# Designing a minibinder for a Clostridiales phosphoesterase

How can a small protein grip a surface that mixes greasy side chains with charges of both signs? This site on a phosphoesterase from a Clostridiales bacterium sets Y90, F94, L114 and I123 among K91, E99, K112, R115 and D116, so a binder must cover hydrophobic surface while accommodating polar neighbors.

Target sequence: MKILVFSDSHGERELMKSLIIAQNPDMVLHLGDYIADMTAIKGQFKAIDIRGVRGNCDGKTNAADSLYFNIEGKNIFMTHGHDYQVKIGYKRIFTAASEKNADILLFGHTHKALRDMAGGIQILNPGSIGKGRRRSYGIIEIDCGDIKTQIQTA

Starting binder, a 64-residue minibinder: QSPGEQIRFAAMQYEIERASAAALRRMLAKFRSGEIAKENNFSEESTKELIEYVEAALKRVEAQ

Co-folded model of the target and the binder:
Amino acid sequence: MKILVFSDSHGERELMKSLIIAQNPDMVLHLGDYIADMTAIKGQFKAIDIRGVRGNCDGKTNAADSLYFNIEGKNIFMTHGHDYQVKIGYKRIFTAASEKNADILLFGHTHKALRDMAGGIQILNPGSIGKGRRRSYGIIEIDCGDIKTQIQTA
Amino acid sequence: QSPGEQIRFAAMQYEIERASAAALRRMLAKFRSGEIAKENNFSEESTKELIEYVEAALKRVEAQ
């Protein structure tokens, strides 16, 4: 299972499309700002499972504020992060992920890539694919109960 | 404090807030020996703050 993780695209669409083609993932996750960027291109990738959450800069959308689901026996909690004040600290979002029994916590909003493991939870912020000096995205591979994460510069 | 240290710090706070008095005493010993700081790659400053956090939590748990 190969998963791409994008966040904070802020109007960038062609780069995401090119990366999806090049990486050929099973799933794509978008963490918001703007979920509409993923919606605009998802019709070209009908064989790929694409899910997203709204960010703080998203306007009216049907996208949820957070998603929690199981993939390959692993619980993924994903949210943009603005509701958990991730620009101030990580106590609120870590508590939420722990209480949900997440194996993987995904968040964005800070535009700062982060890959770590804490309290048995794999933590990934892919950074911003659309803004900043260093555009980046995440890769998650789940194989036989093993989780591998990477951050790639775009 | 790097973002990775910040999230590991938050995870440690979560554990401390839920620990029994016996677990807090064991954690305090491991913080003072340097074991937890080494295992989690905490700075001296973060370690000092977490020791204070454990001591405060222990005081609350023991006082009711």
């Amino acid at each position: 299972m190969k998963i791409l993780v994008f966040s904070d695209s802020h109007g960038e669409r062609e780069l995401m499309k090119s990366l999806i083609i090049a990486q050929n993932p099973d799933m794509v996750l978008h963490l918001g700002d703007y979920i509409a960027d993923m919606t605009a291109i998802k019709g070209q990738f009908k064989a790929i499972d694409i899910r997203g959450v709204r960010g703080n800069c998203d306007g009216k959308t049907n996208a949820a504020d957070s998603l929690y689901f199981n993939i390959e026996g692993k619980n993924i909690f994903m949210t943009h992060g603005h509701d958990y004040q991730v620009k101030i600290g990580y106590k609120r979002i870590f508590t939420a992920a722990s209480e949900k029994n997440a194996d993987i916590l995904l968040f964005g909003h800070t535009h700062k890539a982060l890959r770590d493991m804490a309290g048995g939870i794999q933590i990934l912020n892919p950074g911003s694919i659309g803004k900043g000096r260093r555009r980046s995205y995440g890769i998650i591979e789940i194989d036989c109960g093993d989780i591998k994460t990477q951050i790639q510069t775009a | 404090q790097s973002p990775g240290e910040q999230i590991r710090f938050a995870a440690m706070q979560y554990e401390i807030e839920r620990a029994s008095a016996a677990a807090l005493r064991r954690m305090l010993a491991k913080f003072r020996s340097g074991e937890i700081a080494k295992e989690n790659n905490f700075s001296e400053e973060s370690t000092k703050e977490l020791i204070e956090y454990v001591e405060a939590a222990l005081k609350r748990v023991e006082a009711q």

All structures and binding outcomes here are computed, not measured. Mutations are always in the binder, and each variant is built on and compared with the best design so far.

## Helix 1 and the target's helical surface

Problem: What does Y14Q, in the binder's first helix, do to binding?

Solution: Computed binding goes down sharply. The tyrosine rests against the target's F94, T95 and S98, whereas the glutamine variant has no reliable docked structure. Losing a broad ring beside F94 is a likely cause.

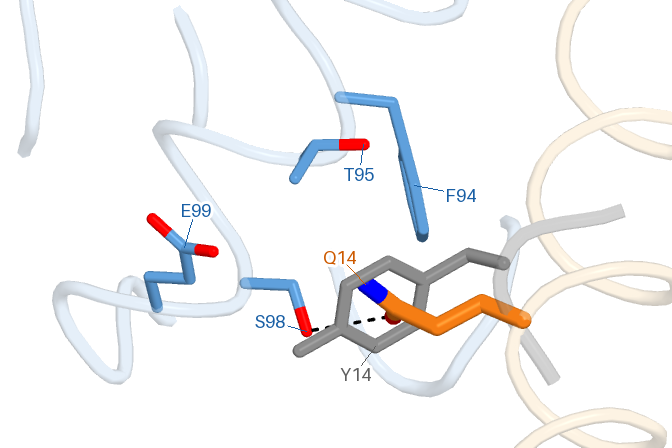
Y14Q near target F94, T95, S98 and E99, with the old side chain gray, the new one orange and target residues blue. The close-ups each come from a single predicted structure, whose polar contacts are dashed; the text follows the consensus of the predictions, so the two can differ.

Problem: How do P3D, A10L and E17H, all in helix 1, fare together?

Solution: They are predicted to be very harmful. Originally, P3 meets target L114, A10 lies against Y90 and K91, and E17 forms a salt bridge with K91. The variant cannot be placed with confidence. Leucine may crowd the interface, or histidine may forfeit the bridge, but neither effect is isolated.

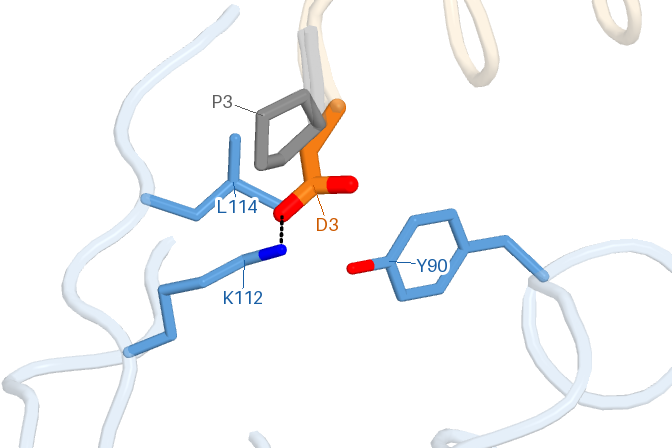
P3D beside target Y90, K112 and L114.

Problem: What follows from Y14F?

Solution: The mutation is predicted to be harmless, with no real gain, so Y14 stays. Phenylalanine covers target F94, T95 and S98 just as tyrosine does, suggesting that the ring matters and its hydroxyl adds little.

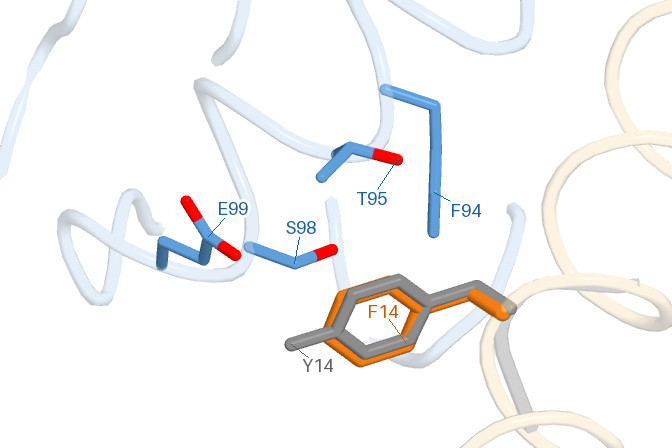
Y14F beside target F94, T95, S98 and E99.

Problem: What if Q6E, Y14F and E17D are combined?

Solution: Computed binding goes down. Position 6 still meets target Y90, position 14 keeps its partners, and position 17 still pairs with K91, so the contacts do not explain the loss. Since Y14F alone is tolerated, suspicion falls on the new charge at 6, the shorter acid at 17, or the combination.

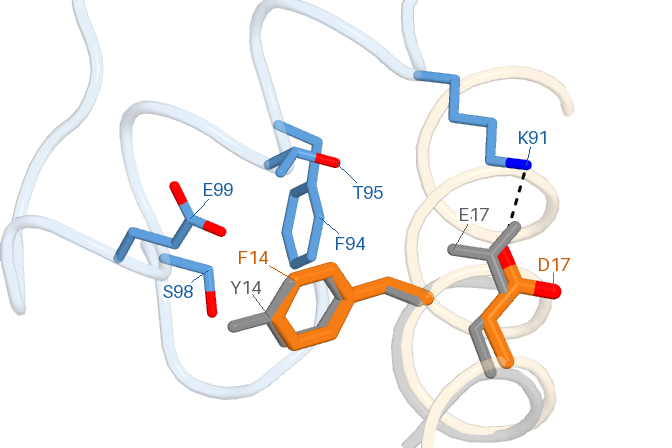
Y14F and E17D with target K91, F94, T95, S98 and E99.

## The strand surface and the wider binder

Problem: How does G4N, near the start of helix 1, affect the design?

Solution: It is predicted to be very helpful, and this variant becomes the best design so far. Glycine only grazes target L114 and D116. Asparagine nestles against both and hydrogen-bonds to D116 and the backbone of R115. Its amide can both donate and accept hydrogen bonds, which probably suits this strand. Binder I7 also gains contact with F94 and L114, although R8 stops lying closely against D116.

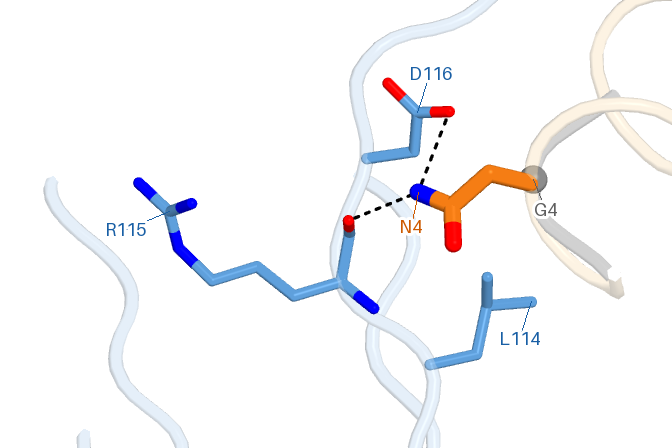
G4N beside target L114, R115 and D116.

Problem: What is the effect of A23E, in helix 2?

Solution: Computed binding is essentially unchanged, and A23 is retained. Neither side chain has a lasting contact with the target, which likely explains why the added charge makes so little difference.

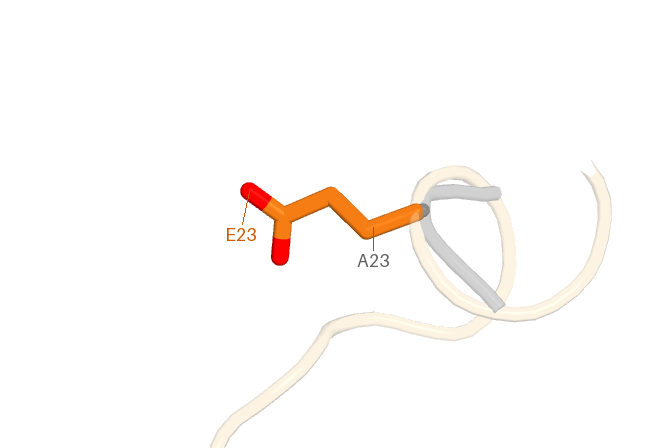
A23E, with no target residue near enough to be drawn.

Problem: How do I7E and Q13E in helix 1 fare alongside Y53F in helix 4?

Solution: Computed binding goes down steeply. Beforehand, I7 sits among target Y90, F94, L114, D116 and I123, Q13 brushes K91, and Y53 hydrogen-bonds to K91. No dependable complex emerges afterward. Burying an acid among hydrophobic groups and beside D116 should be costly, but phenylalanine also lacks the hydroxyl of Y53, and the blame cannot be divided.

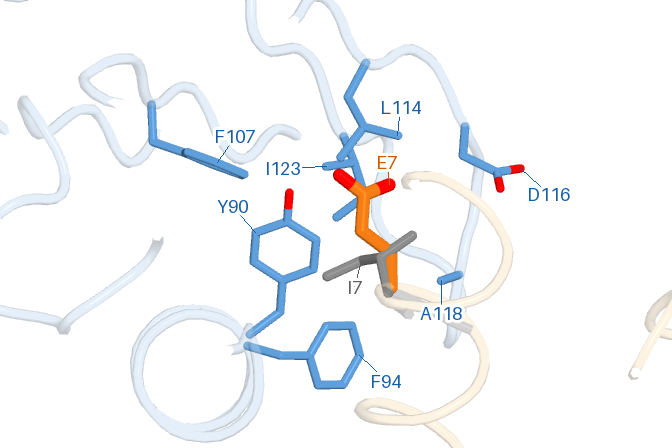
I7E, with the variant laid onto the earlier design's pose, among target Y90, F94, L114, D116 and I123.

Problem: What happens with N4R?

Solution: This mutation is predicted to be harmful. Arginine keeps asparagine's contacts with target L114 and D116 and its hydrogen bond to the R115 backbone. However, it loses the hydrogen bond to D116 and brings a positive charge close to R115. Both changes plausibly contribute.

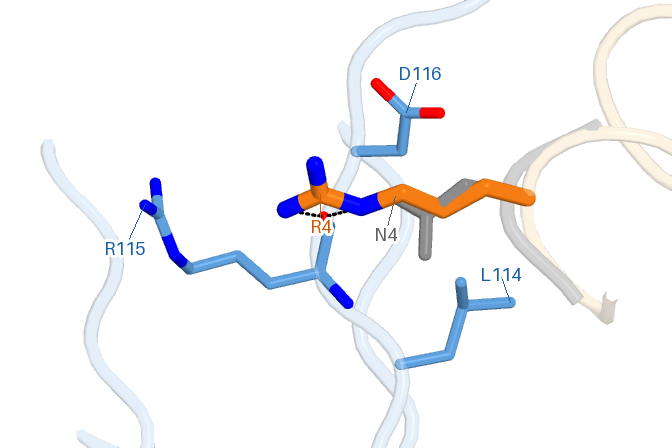
N4R beside target L114, R115 and D116.

Problem: What does I7T do?

Solution: A large drop in computed binding follows. Isoleucine fills the space bounded by target Y90, F94, L114, D116 and I123, while the threonine variant finds no trustworthy placement. Threonine is similarly branched but smaller and polar, so this pocket appears to need hydrophobic bulk.

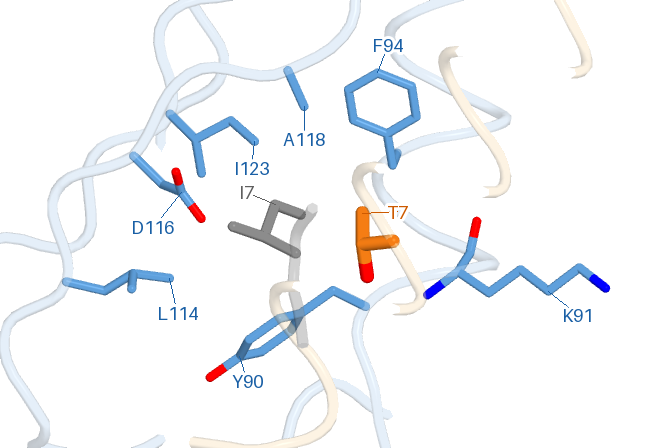
I7T among target Y90, F94, L114, D116 and I123.

## The area around K91

Problem: How does the design respond to Q13W, in helix 1?

Solution: Computed binding goes up, and W13 joins the best design so far. Where glutamine only skims target K91, tryptophan lies against it, and binder A10 gains contact with K91 too. A broad aromatic ring is a good partner for lysine's long hydrocarbon chain and positive tip. That seems to outweigh losing the salt bridge from binder E17 to K91 and the close fit of N4 against D116.

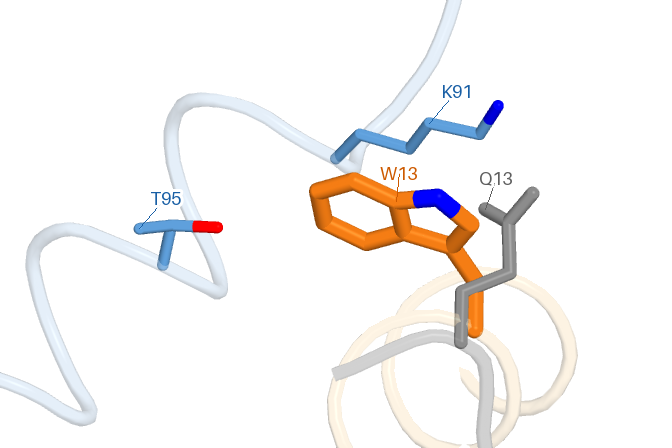
Q13W beside target K91 and T95.

Problem: What comes of F9Y, one helical turn earlier?

Solution: It is predicted to be harmless but no improvement, so F9 remains. Either ring makes only glancing contact with target K91, and the added hydroxyl apparently finds no useful partner.

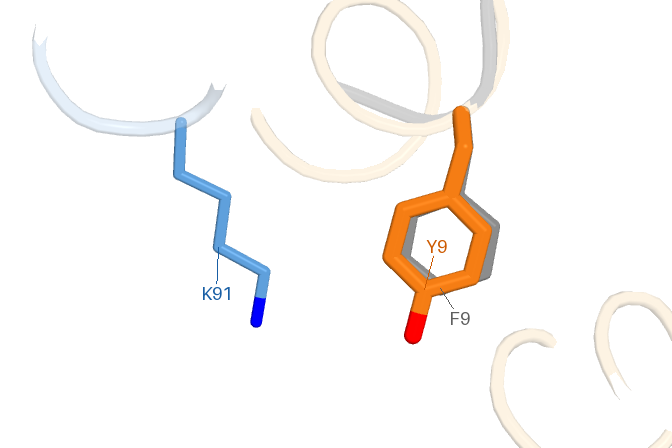
F9Y near target K91.

## The two ends of helix 1

Problem: What is the result of N4D?

Solution: Computed binding goes down. Asparagine touches target L114 and hydrogen-bonds to D116 and the R115 backbone, but aspartate keeps only a faint contact with D116. Despite its similar shape, it lacks the amide donor and probably repels D116. Binder P3 also loses L114, while R8 settles against D116.

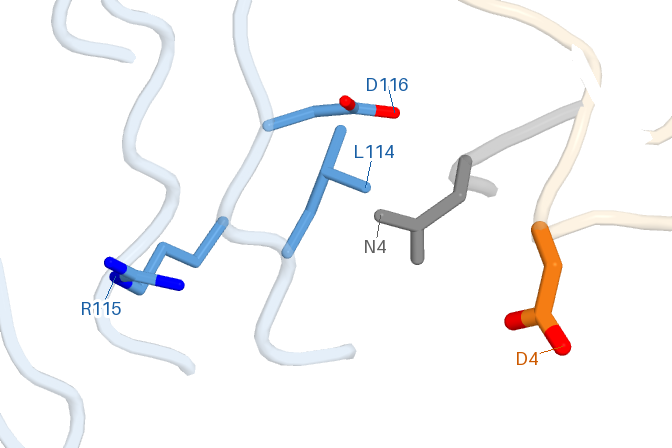
N4D beside target L114, R115 and D116.

Problem: How do P3E in helix 1, A22D in helix 2 and N41G in a loop perform together?

Solution: The combination is predicted to be helpful, and all three mutations enter the best design so far. Glutamate keeps proline's contacts with target K112 and L114, adding a salt bridge to K112 and a hydrogen bond to Y90. Binder I7 loses touch with F94. Positions 22 and 41 make no persistent target contact before or after, so P3E is the likeliest contributor, though it is not tested alone.

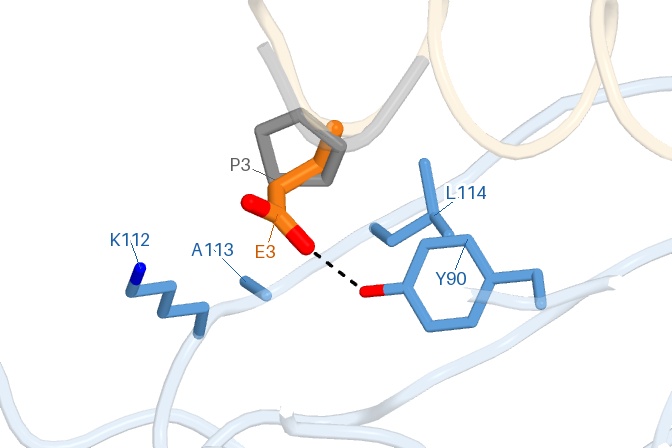
P3E with target Y90, K112, A113 and L114.

Problem: What does N4D do now that E3, D22 and G41 are present?

Solution: Here it is predicted to be very harmful. Asparagine's hydrogen bonds and its snug fit against target L114 and D116 give way to a marginal contact with D116. Binder E3 and I7 both lose L114 as well, and this wider loosening may explain the larger penalty.

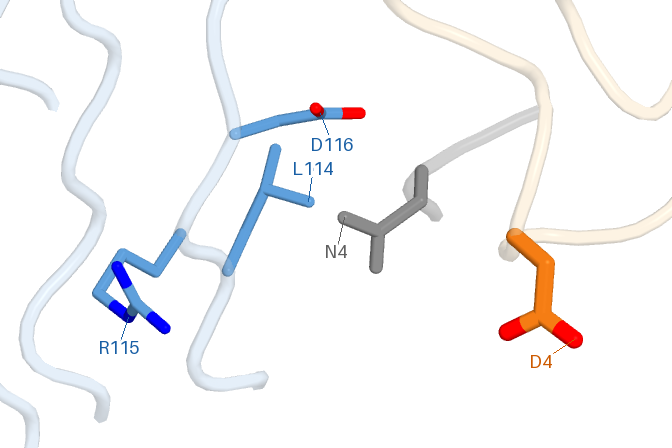
N4D with target L114, R115 and D116.

Problem: What happens when I7A, R8F and W13F are made together?

Solution: Computed binding goes down heavily, and the model cannot settle on a convincing complex. Before the change, I7 meets target Y90, L114 and I123, R8 lies against D116 in a salt bridge, and W13 covers K91. The mutations shrink the pocket residue, remove a charge and reduce a ring. Any could contribute, though the first echoes I7T.

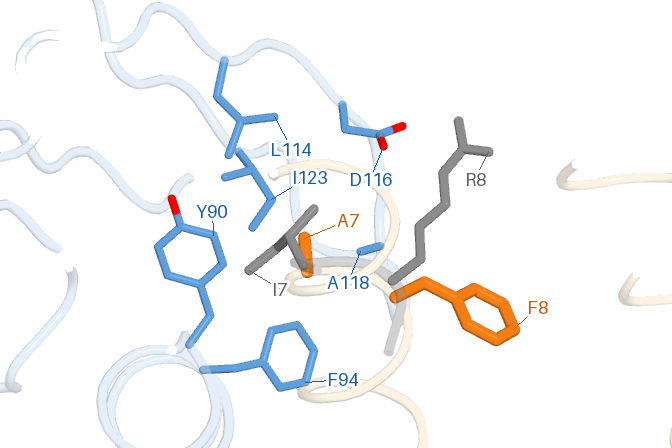
I7A and R8F, with the variant laid onto the earlier design's pose, near target Y90, F94, L114, D116 and I123.

Problem: How does Y14K fare?

Solution: It is predicted to be harmful. Lysine keeps tyrosine's contacts with target F94 and S98, loses T95 and forms a salt bridge with E99. Meanwhile, binder R18 loses its own bridge to E99, and Y53 loses its hydrogen bond to K91. New contacts from binder I7 to F94 and F9 to K91 evidently do not compensate. Lysine seems to trade one bridge for another while giving up the ring.

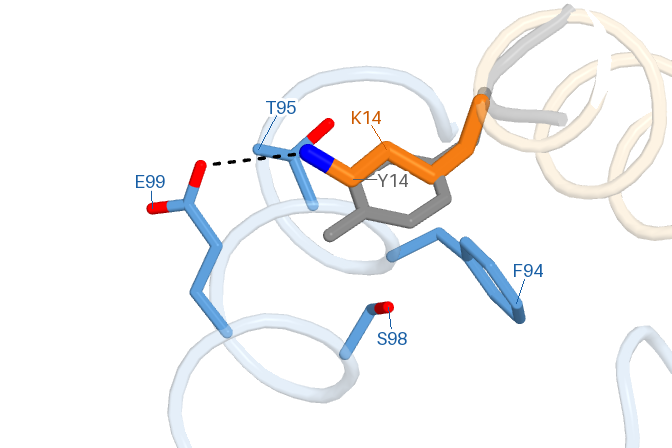
Y14K beside target F94, T95, S98 and E99.

## What this target wants

The best design overall carries P3E, G4N, Q13W, A22D and N41G. Its computed binding is far above that of the starting design, and its interface is modelled with confidence.

Final sequence: QSENEQIRFAAMWYEIERASADALRRMLAKFRSGEIAKENGFSEESTKELIEYVEAALKRVEAQ

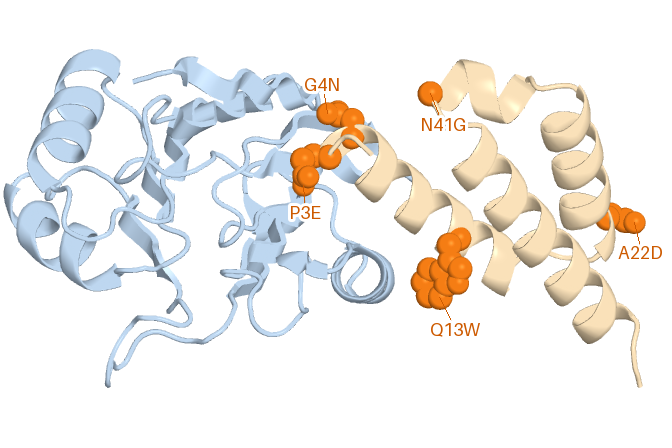
The final complex, with the target pale blue, the binder pale orange and side chains that differ from the start as orange spheres.

Helix 1 carries most of the interface. The predictions favor a bulky hydrophobic residue at binder position 7, where isoleucine meets target Y90, L114 and I123, and an aromatic ring at 14, either tyrosine or phenylalanine, against F94, T95 and S98. They favor asparagine at 4 for hydrogen bonds to D116 and the R115 backbone, and tryptophan at 13 against K91. Glutamate at 3, pairing with K112, also looks useful, although that evidence comes from a combined variant.

Further modelled support comes from binder Q6, A10 and A11 lying against the target, salt bridges from R8 to target D116 and R18 to target E99, and a hydrogen bond from Y53 to target K91. Their individual importance is not established.

The predictions argue against smaller or polar residues at 7, glutamine or lysine in place of the ring at 14, and a charge of either sign at 4.